# Nanobody mutations against a DUF2141 domain-containing protein

The target is a DUF2141 domain-containing protein from Phyllobacteriaceae.

Target sequence: MKRTALGLALLLPVTTAHAGDLVVEVSGLRNNQGSLALCVTADPAGFPGCNKAATQRVIPAAQARRPITFPNLPAGTYAVAVIHDENNNGKLDTNFVGIPKEGIAVSNNAVPKFSAPKFRDAGFVLGKQRVTQRVRVVYW

Starting nanobody, numbered sequentially along the chain: DVQLQESGGGLVQAGGSLRLSCAASGSLSSGQAVGWWRQAPGKEREFVARILHDGDTNLADSVKGRFTISIDSAENTLALQMNRLKPEDTAVYYCFAGFFSEYWGQGTQVTVSS

Modelled complex:
């Protein structure tokens, strides 16, 4: 009687229920001084402010030529805002009427000439597939 | 929302030291810059110092070598150590958190007598 029980170990793939990765590529910096602040939000009321952001990051502007990855974001509609803080004072400098003196970018390159950016225009859907947002910094 | 409350201001003789503290209600996020601004009588508010979550600092040229900024994440507080104070350091000092949404403290008076 030959009964060799080959125990077949079922290696089930460990599927992580991750939503998607967002990659942000920033261009159009007029210099490499200071920092970039990035906000990723799914809350329309928080945009372009960053109150209830899904995630945020600050990097040296000199490192901005590399893609910036925000991993494992839940599926949803997002917008991205970017500030170039050239003088490293920790705020977006504005003139007397509130127009930025420093560079900004938003997702879909939806920076209006005469108003604040709107979530509707900057919004993009992030599902399970990676999304790349290529944003260009605008100065005034 | 983040609320900021300064303490530690007062009167000090030139050459002296003060330490300002700022308590934050709520967590300071890794995407915020926190720091200090000041306003002397008859002047515009000016930058003093800021610190990022990773510990990176920037100080105004007028205070470099005399002032030190730090953050205590466990206590959720921001500090400004001010050494070798001069009469031109006399101002109301404001705690600040940026970038996207700006939060300001109510200010604390620092007076440096000659």
């Amino acid at each position: 009687m030959k009964r060799t029980a080959l125990g077949l170990a079922l290696l089930l793939p460990v599927t992580t229920a991750h939503a998607g990765d967002l990659v942000v590529e920033v261009s159009g910096l007029r210099n490499n001084q200071g920092s970039l602040a990035l906000c990723v939000t799914a809350d329309p009321a928080g945009f372009p402010g960053c109150n209830k952001a899904a995630t945020q990051r600050v990097i040296p502007a000199a490192q901005a030529r590399r893609p910036i990855t925000f991993p494992n974001l839940p599926a949803g509609t997002y917008a991205v805002a970017v500030i170039h803080d050239e003088n490293n004072n920790g705020k977006l400098d504005t003139n007397f009427v509130g127009i930025p003196k420093e560079g900004i970018a938003v997702s879909n390159n939806a920076v209006p000439k005469f108003s604040a950016p709107k979530f509707r225009d900057a919004g993009f859907v992030l599902g399970k597939q990676r999304v790349t947002q290529r944003v260009r910094v605008v100065y005034w | 929302d983040v609320q900021l409350q300064e303490s530690g201001g007062g009167l000090v003789q030139a050459g002296g030291s003060l330490r300002l503290s700022c308590a934050a209600s709520g967590s300071l996020s890794s995407g915020q810059a926190v720091g200090w601004w000041r306003q002397a009588p008859g002047k515009e508010r000016e930058f003093v110092a800021r610190i990022l979550h990773d510990g990176d600092t920037n100080l105004a040229d007028s205070v470099k070598g005399r002032f030190t900024i730090s953050i205590d994440s466990a206590e959720n507080t921001l500090a400004l150590q001010m050494n070798r104070l001069k009469p031109e350091d006399t101002a109301v000092y404001y705690c600040f958190a940026g970038f996207f949404s700006e939060y300001w403290g109510q200010g604390t008076q620092v007076t440096v007598s000659s």

Every structure and binding outcome here comes from prediction, and none has been measured.

## Round 1: F96W

F96W, in the binder's CDR3, is predicted to be highly damaging. F96 lies against target G90 and K91, whereas the tryptophan variant cannot be docked with confidence. The larger ring may not fit against this loop.

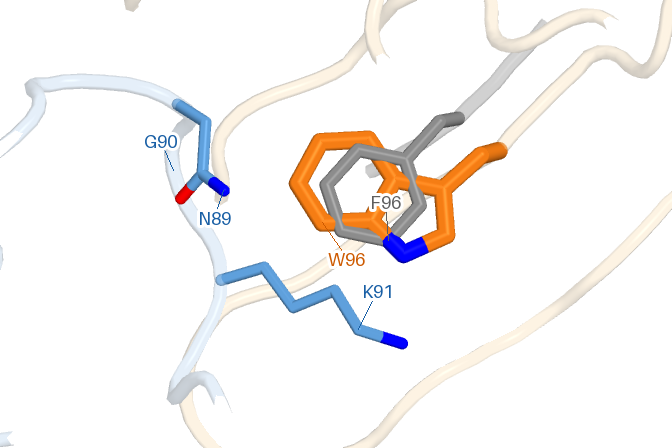
F96W near target N89, G90 and K91, with the old side chain gray, the new one orange and target residues blue. These views use one predicted model apiece and draw its polar contacts as dashes; the text goes by what most predictions agree on, which may be fewer bonds.

## Round 2: A33D + F99Y + Y103K

A33D + F99Y + Y103K ranks far worse than the starting design and yields no reliable complex. Originally, A33 in CDR1 touches target G90, F99 in CDR3 contacts target A37, V58, D85, G90 and K91, and Y103 hydrogen-bonds to target N51. Burying an aspartate beside G90 could be costly, but the three effects cannot be separated.

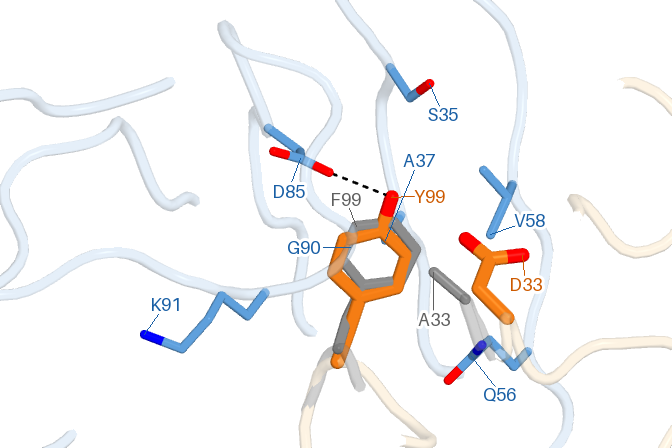
F99Y and A33D with target A37, V58, D85, G90 and K91.

## Round 3: N58Y

N58Y, in CDR2, is predicted to bind better. The binder gives up a hydrogen bond to the backbone of target N88, but the tyrosine still rests against that residue. A broad ring probably covers this spot better than a small amide does. The mutation is kept.

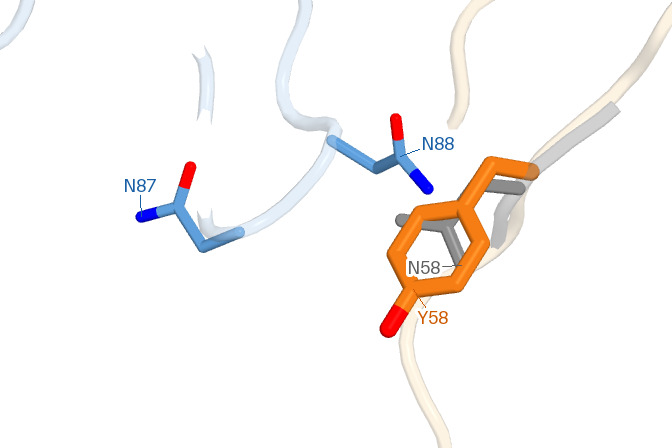
N58Y beside target N87 and N88.

## Round 4: G31N + F99Y + S101E

G31N + F99Y + S101E outperforms the best design so far by a wide margin in silico, and all three are carried forward. Y99 retains the phenylalanine's contacts, reaches target I83 and hydrogen-bonds to target D85. Where S101 only grazed target G49 and C50, E101 hydrogen-bonds to the backbone of C50 and N51, plausibly through their NH groups.

N31 makes no consistent contact, but the surrounding CDR1 shifts: S30 bonds to target N51 and replaces S29 as the partner of target Q56, which Q32 also meets. No single mutation can be credited, although F99Y is evidently compatible with a good design despite round 2.

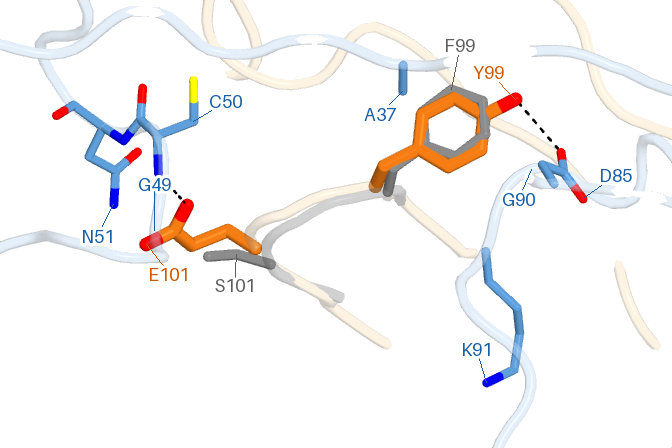
F99Y and S101E with target G49, C50, N51 and D85.

## Round 5: R50Y

R50Y is predicted to be very harmful. The CDR2 arginine hydrogen-bonds to both the side chain and backbone of target N88 and leans on N89; with tyrosine, the binding mode becomes uncertain. A rigid ring probably cannot reproduce the reach and multiple donors of arginine.

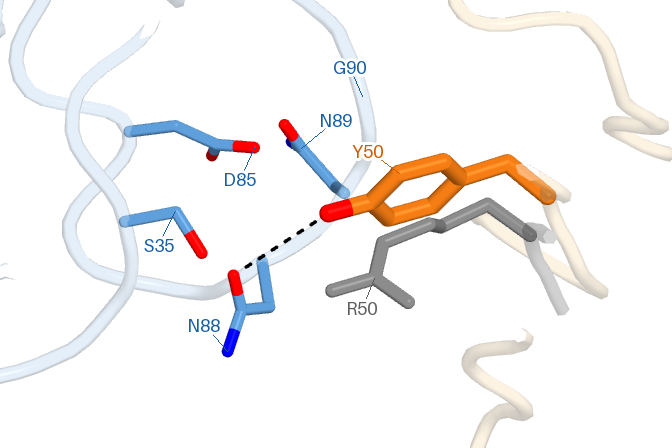
R50Y near target D85, N88 and N89.

## Round 6: S29T + L52F + F96P

S29T + L52F + F96P underperforms severely in silico, with no dependable placement on the target. Beforehand, S29 in CDR1 only brushes target Q56, L52 in CDR2 contacts target V58, and F96 covers target G90 and K91. Proline removes that ring and may distort the base of CDR3, though the other mutations could contribute.

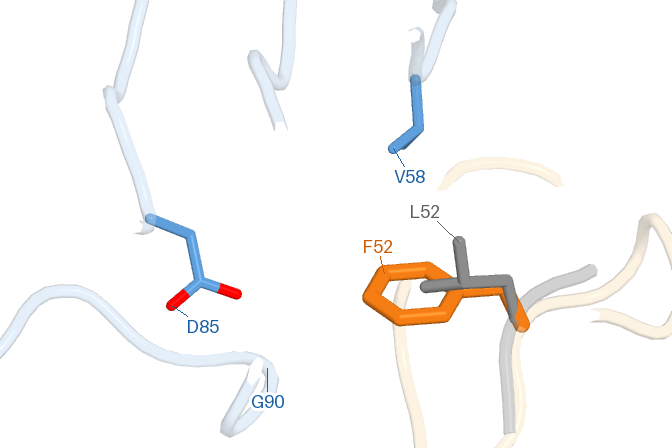
L52F, overlaid on the earlier design's pose, with target V58, D85 and G90.

## Round 7: F100Y + E101S

The CDR3 pair F100Y + E101S is predicted to bind much worse. F100 occupies a largely nonpolar pocket lined by target A37, L38, C39, G49, C50, A81 and I83. Tyrosine stays there and hydrogen-bonds to the backbone of A37 and A81, but S101 loses the glutamate's bonds to target C50 and N51, and binder S30 releases N51. The cost may come from these losses, from burying a hydroxyl, or from both.

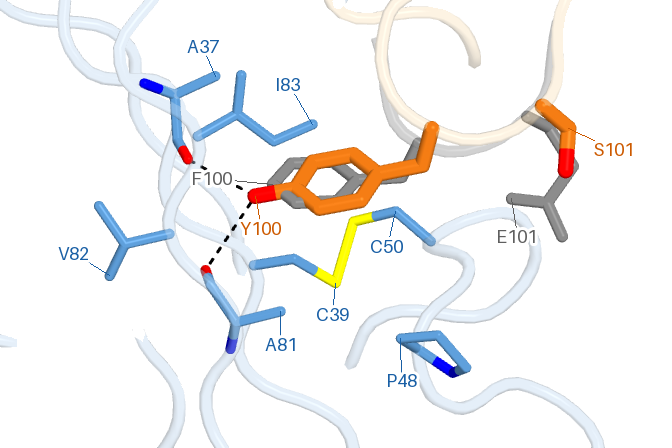
F100Y and E101S with target A37, C39, C50, A81 and I83.

## Round 8: Y99F + E101D

Y99F + E101D ranks worse. D101 preserves the backbone bonds to target C50 and N51, while F99 loses the bond to target D85 and contact with I83 and K91. In CDR1, S30 and Q32 disengage as N31 meets target Q56. The missing hydroxyl is the likelier cause, although it is not tested alone.

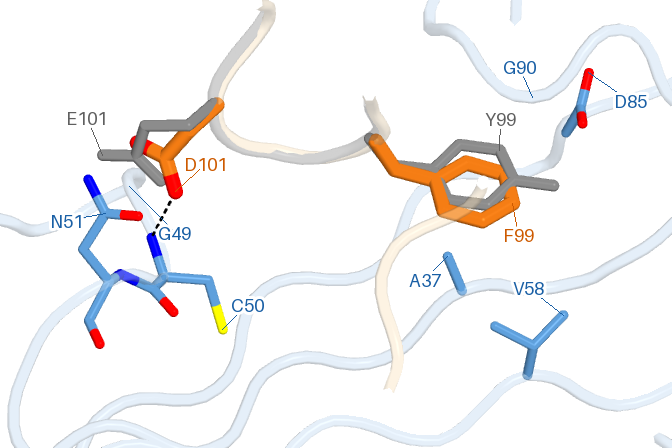
Y99F and E101D with target C50, N51, V58 and D85.

## Round 9: E102H

For E102H, in CDR3, the prediction is severe damage. E102 forms a salt bridge with target K91, and the histidine variant has no trustworthy docked structure. A mostly neutral side chain presumably cannot replace the negative charge facing this lysine.

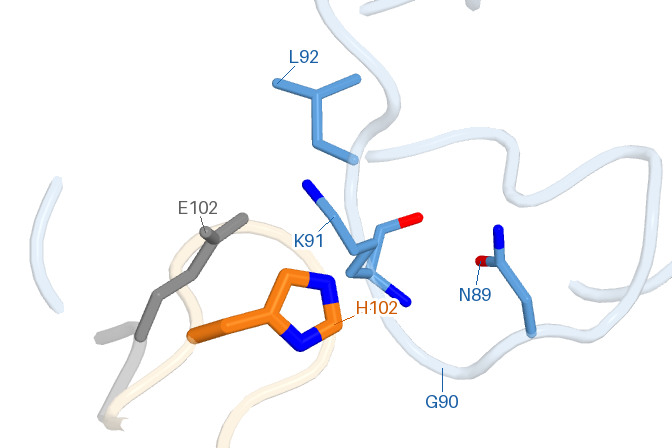
E102H, overlaid on the earlier design's pose, with target G90, K91 and L92.

## Round 10: R50H + Y99F

R50H + Y99F also ranks far worse, and its position on the target is unresolved. The pair removes the arginine that bonds to target N88 and the hydroxyl that bonds to target D85. Histidine may be too short to stand in for arginine, consistent with round 5, but its share of the loss is unknown.

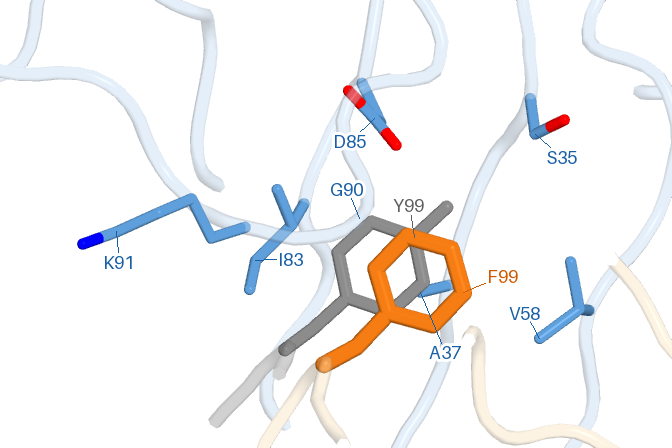
Y99F near target A37, I83 and D85.

## Round 11: S30Y + E101D

S30Y + E101D is predicted to be advantageous, and both mutations are kept. Y30 trades the serine's hydrogen bonds to target N51 and Q56 for broad contact with N51, K52 and A53, while D101 maintains the backbone bonds to target C50 and N51. Elsewhere, the S29 backbone bonds to target Q56, Q32 bonds to the backbone of target L38, and F100 reaches target V82. The ring's added coverage plausibly helps, though the shorter acid may also matter.

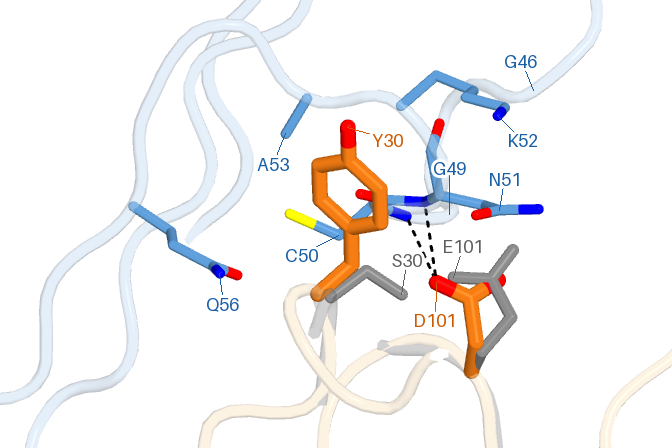
E101D and S30Y with target C50, N51, K52 and A53.

## Round 12: D54G

D54G is predicted to be harmless, ranking about level with the best design so far. Neither side chain at this CDR2 position engages the target consistently, which likely explains the indifference. The design keeps D54.

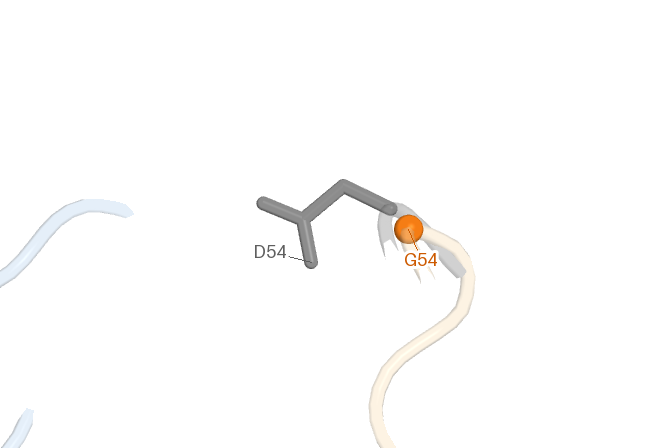
D54G, with no target residue close enough to be drawn.

## Round 13: N31G + D101Y

With N31G + D101Y, predicted binding is much worse. Position 31 stays marginal with either residue. Y101 touches target G49 and bonds to the backbone of G46, but abandons the bonds to C50 and N51. The CDR1 bonds to target Q56 and L38 also vanish, as does Y30's contact with A53. Losing the carboxylate is a plausible cause, though glycine could also loosen CDR1.

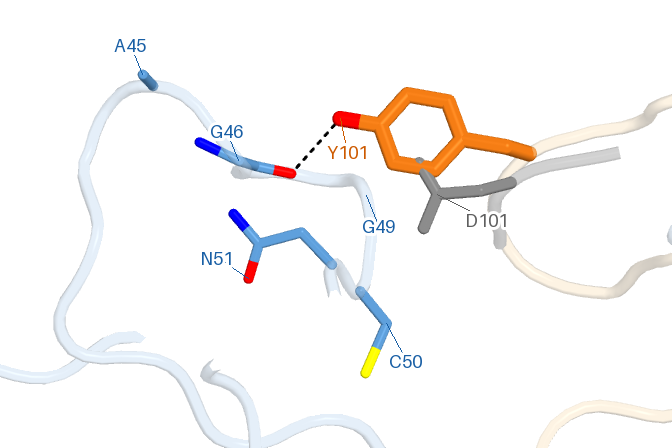
D101Y near target G46, G49, C50 and N51.

## Round 14: Y30R + F96M

Y30R + F96M underperforms heavily in silico. R30 leaves the target N51–A53 patch and only skims Q56, while M96 keeps target K91 but loses G90. The CDR1 bonds to target Q56 and L38 disappear too. Both mutations replace a flat ring with a flexible chain, and arginine may also be repelled by target K52.

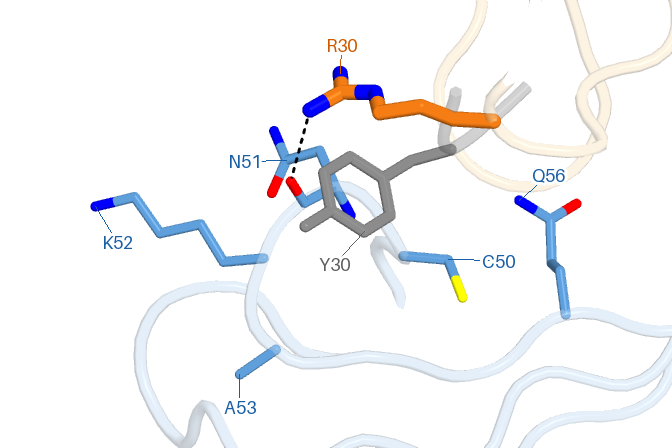
Y30R with target N51, K52, A53 and Q56.

## Round 15: Q32N + D101T

Q32N + D101T is predicted to be strongly harmful. Q32 bonds to the backbone of target L38 and lies against Q56 and V58, whereas the shorter N32 hardly reaches Q56. T101 bonds to target N51 but lacks the aspartate's backbone bonds. Binder S29 loses target Q56, and Y30 loses K52 and A53. Either mutation could have unseated CDR1.

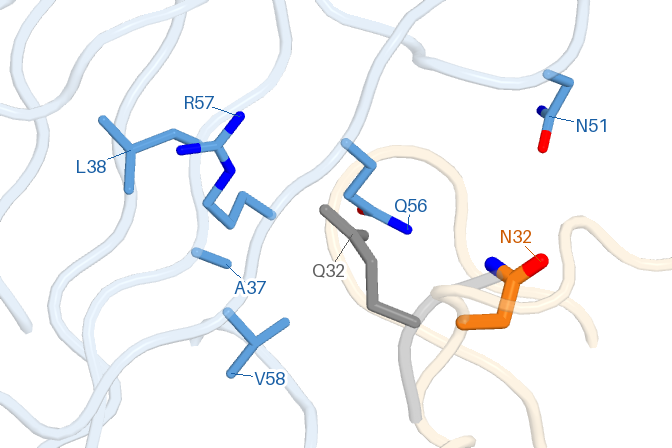
Q32N near target L38, Q56 and V58.

## Round 16: Y58L

Y58L is predicted to bind worse. Leucine still contacts target N88, so the local contact does little to explain the result, though it offers less flat surface than tyrosine. Contacts shift elsewhere: Q32 loses target L38 and L52 loses target V58, while Y99 gains V58 and Y30 replaces S29 in bonding to target Q56.

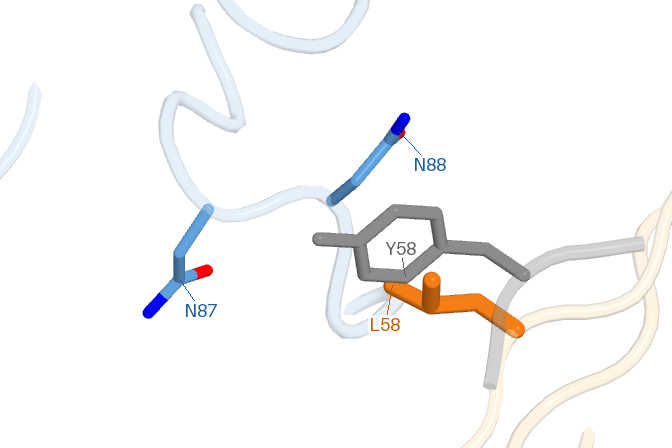
Y58L beside target N87 and N88.

## Round 17: Y58P

Y58P ranks far worse. Proline scarcely meets target N88 and may disturb the binder's strand at the end of CDR2. Binder R50 gains a salt bridge with target D85, but S29 loses target Q56 and Y30 loses N51 and A53.

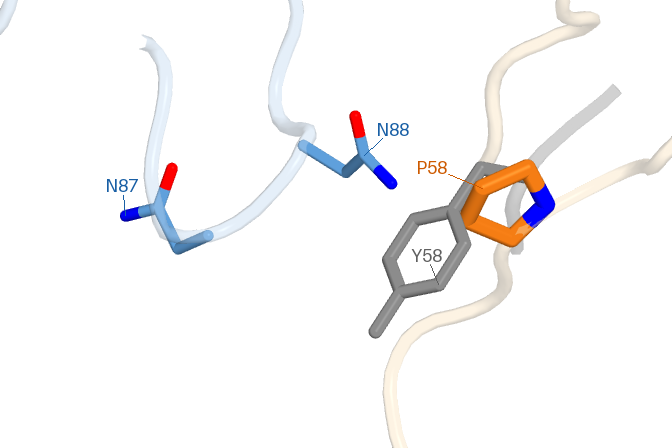
Y58P beside target N87 and N88.

## The final design

The best design is that of round 11, which carries S30Y + G31N + N58Y + F99Y + S101D relative to the start. It is predicted to bind far better than the starting nanobody, with a confidently modelled interface.

Final sequence: DVQLQESGGGLVQAGGSLRLSCAASGSLSYNQAVGWWRQAPGKEREFVARILHDGDTYLADSVKGRFTISIDSAENTLALQMNRLKPEDTAVYYCFAGYFDEYWGQGTQVTVSS

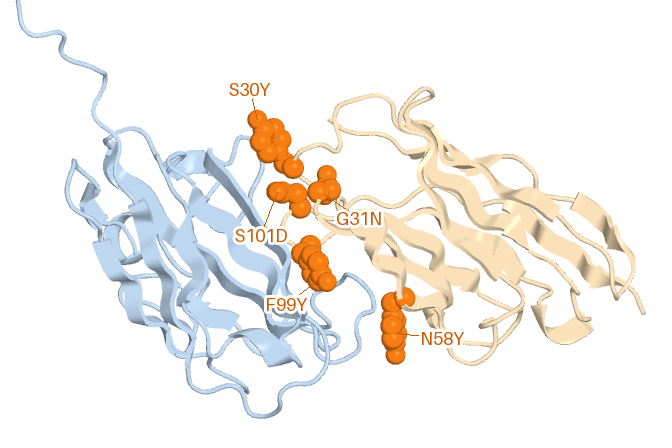
The final complex, with the target pale blue, the binder pale orange and side chains that differ from the start as orange spheres.

## What the target wants from a binder

The predictions favor a CDR3 that combines aromatic and acidic side chains. F100 fills the pocket around target A37, C39 and I83, Y99 offers a hydroxyl to target D85, and aspartate or glutamate at 101 engages the backbone of target C50 and N51. In CDR1, they favor Y30 over target N51–A53 and Q32 reaching target L38. The evidence for these positions comes from combined mutations.

Single mutations give firmer support along the target's N88–K91 loop: arginine at 50 for N88, tyrosine at 58 beside it, phenylalanine at 96 against G90 and K91, and glutamate at 102 for K91. Framework residues W37, F47 and W104 also contact this loop but are untested, while position 54 tolerates glycine.

The predictions argue against replacing R50, enlarging F96, removing the negative charge at 101 or 102, and placing leucine or especially proline at 58. New hydrogen bonds or salt bridges are not enough to improve predicted binding when these established contacts are lost.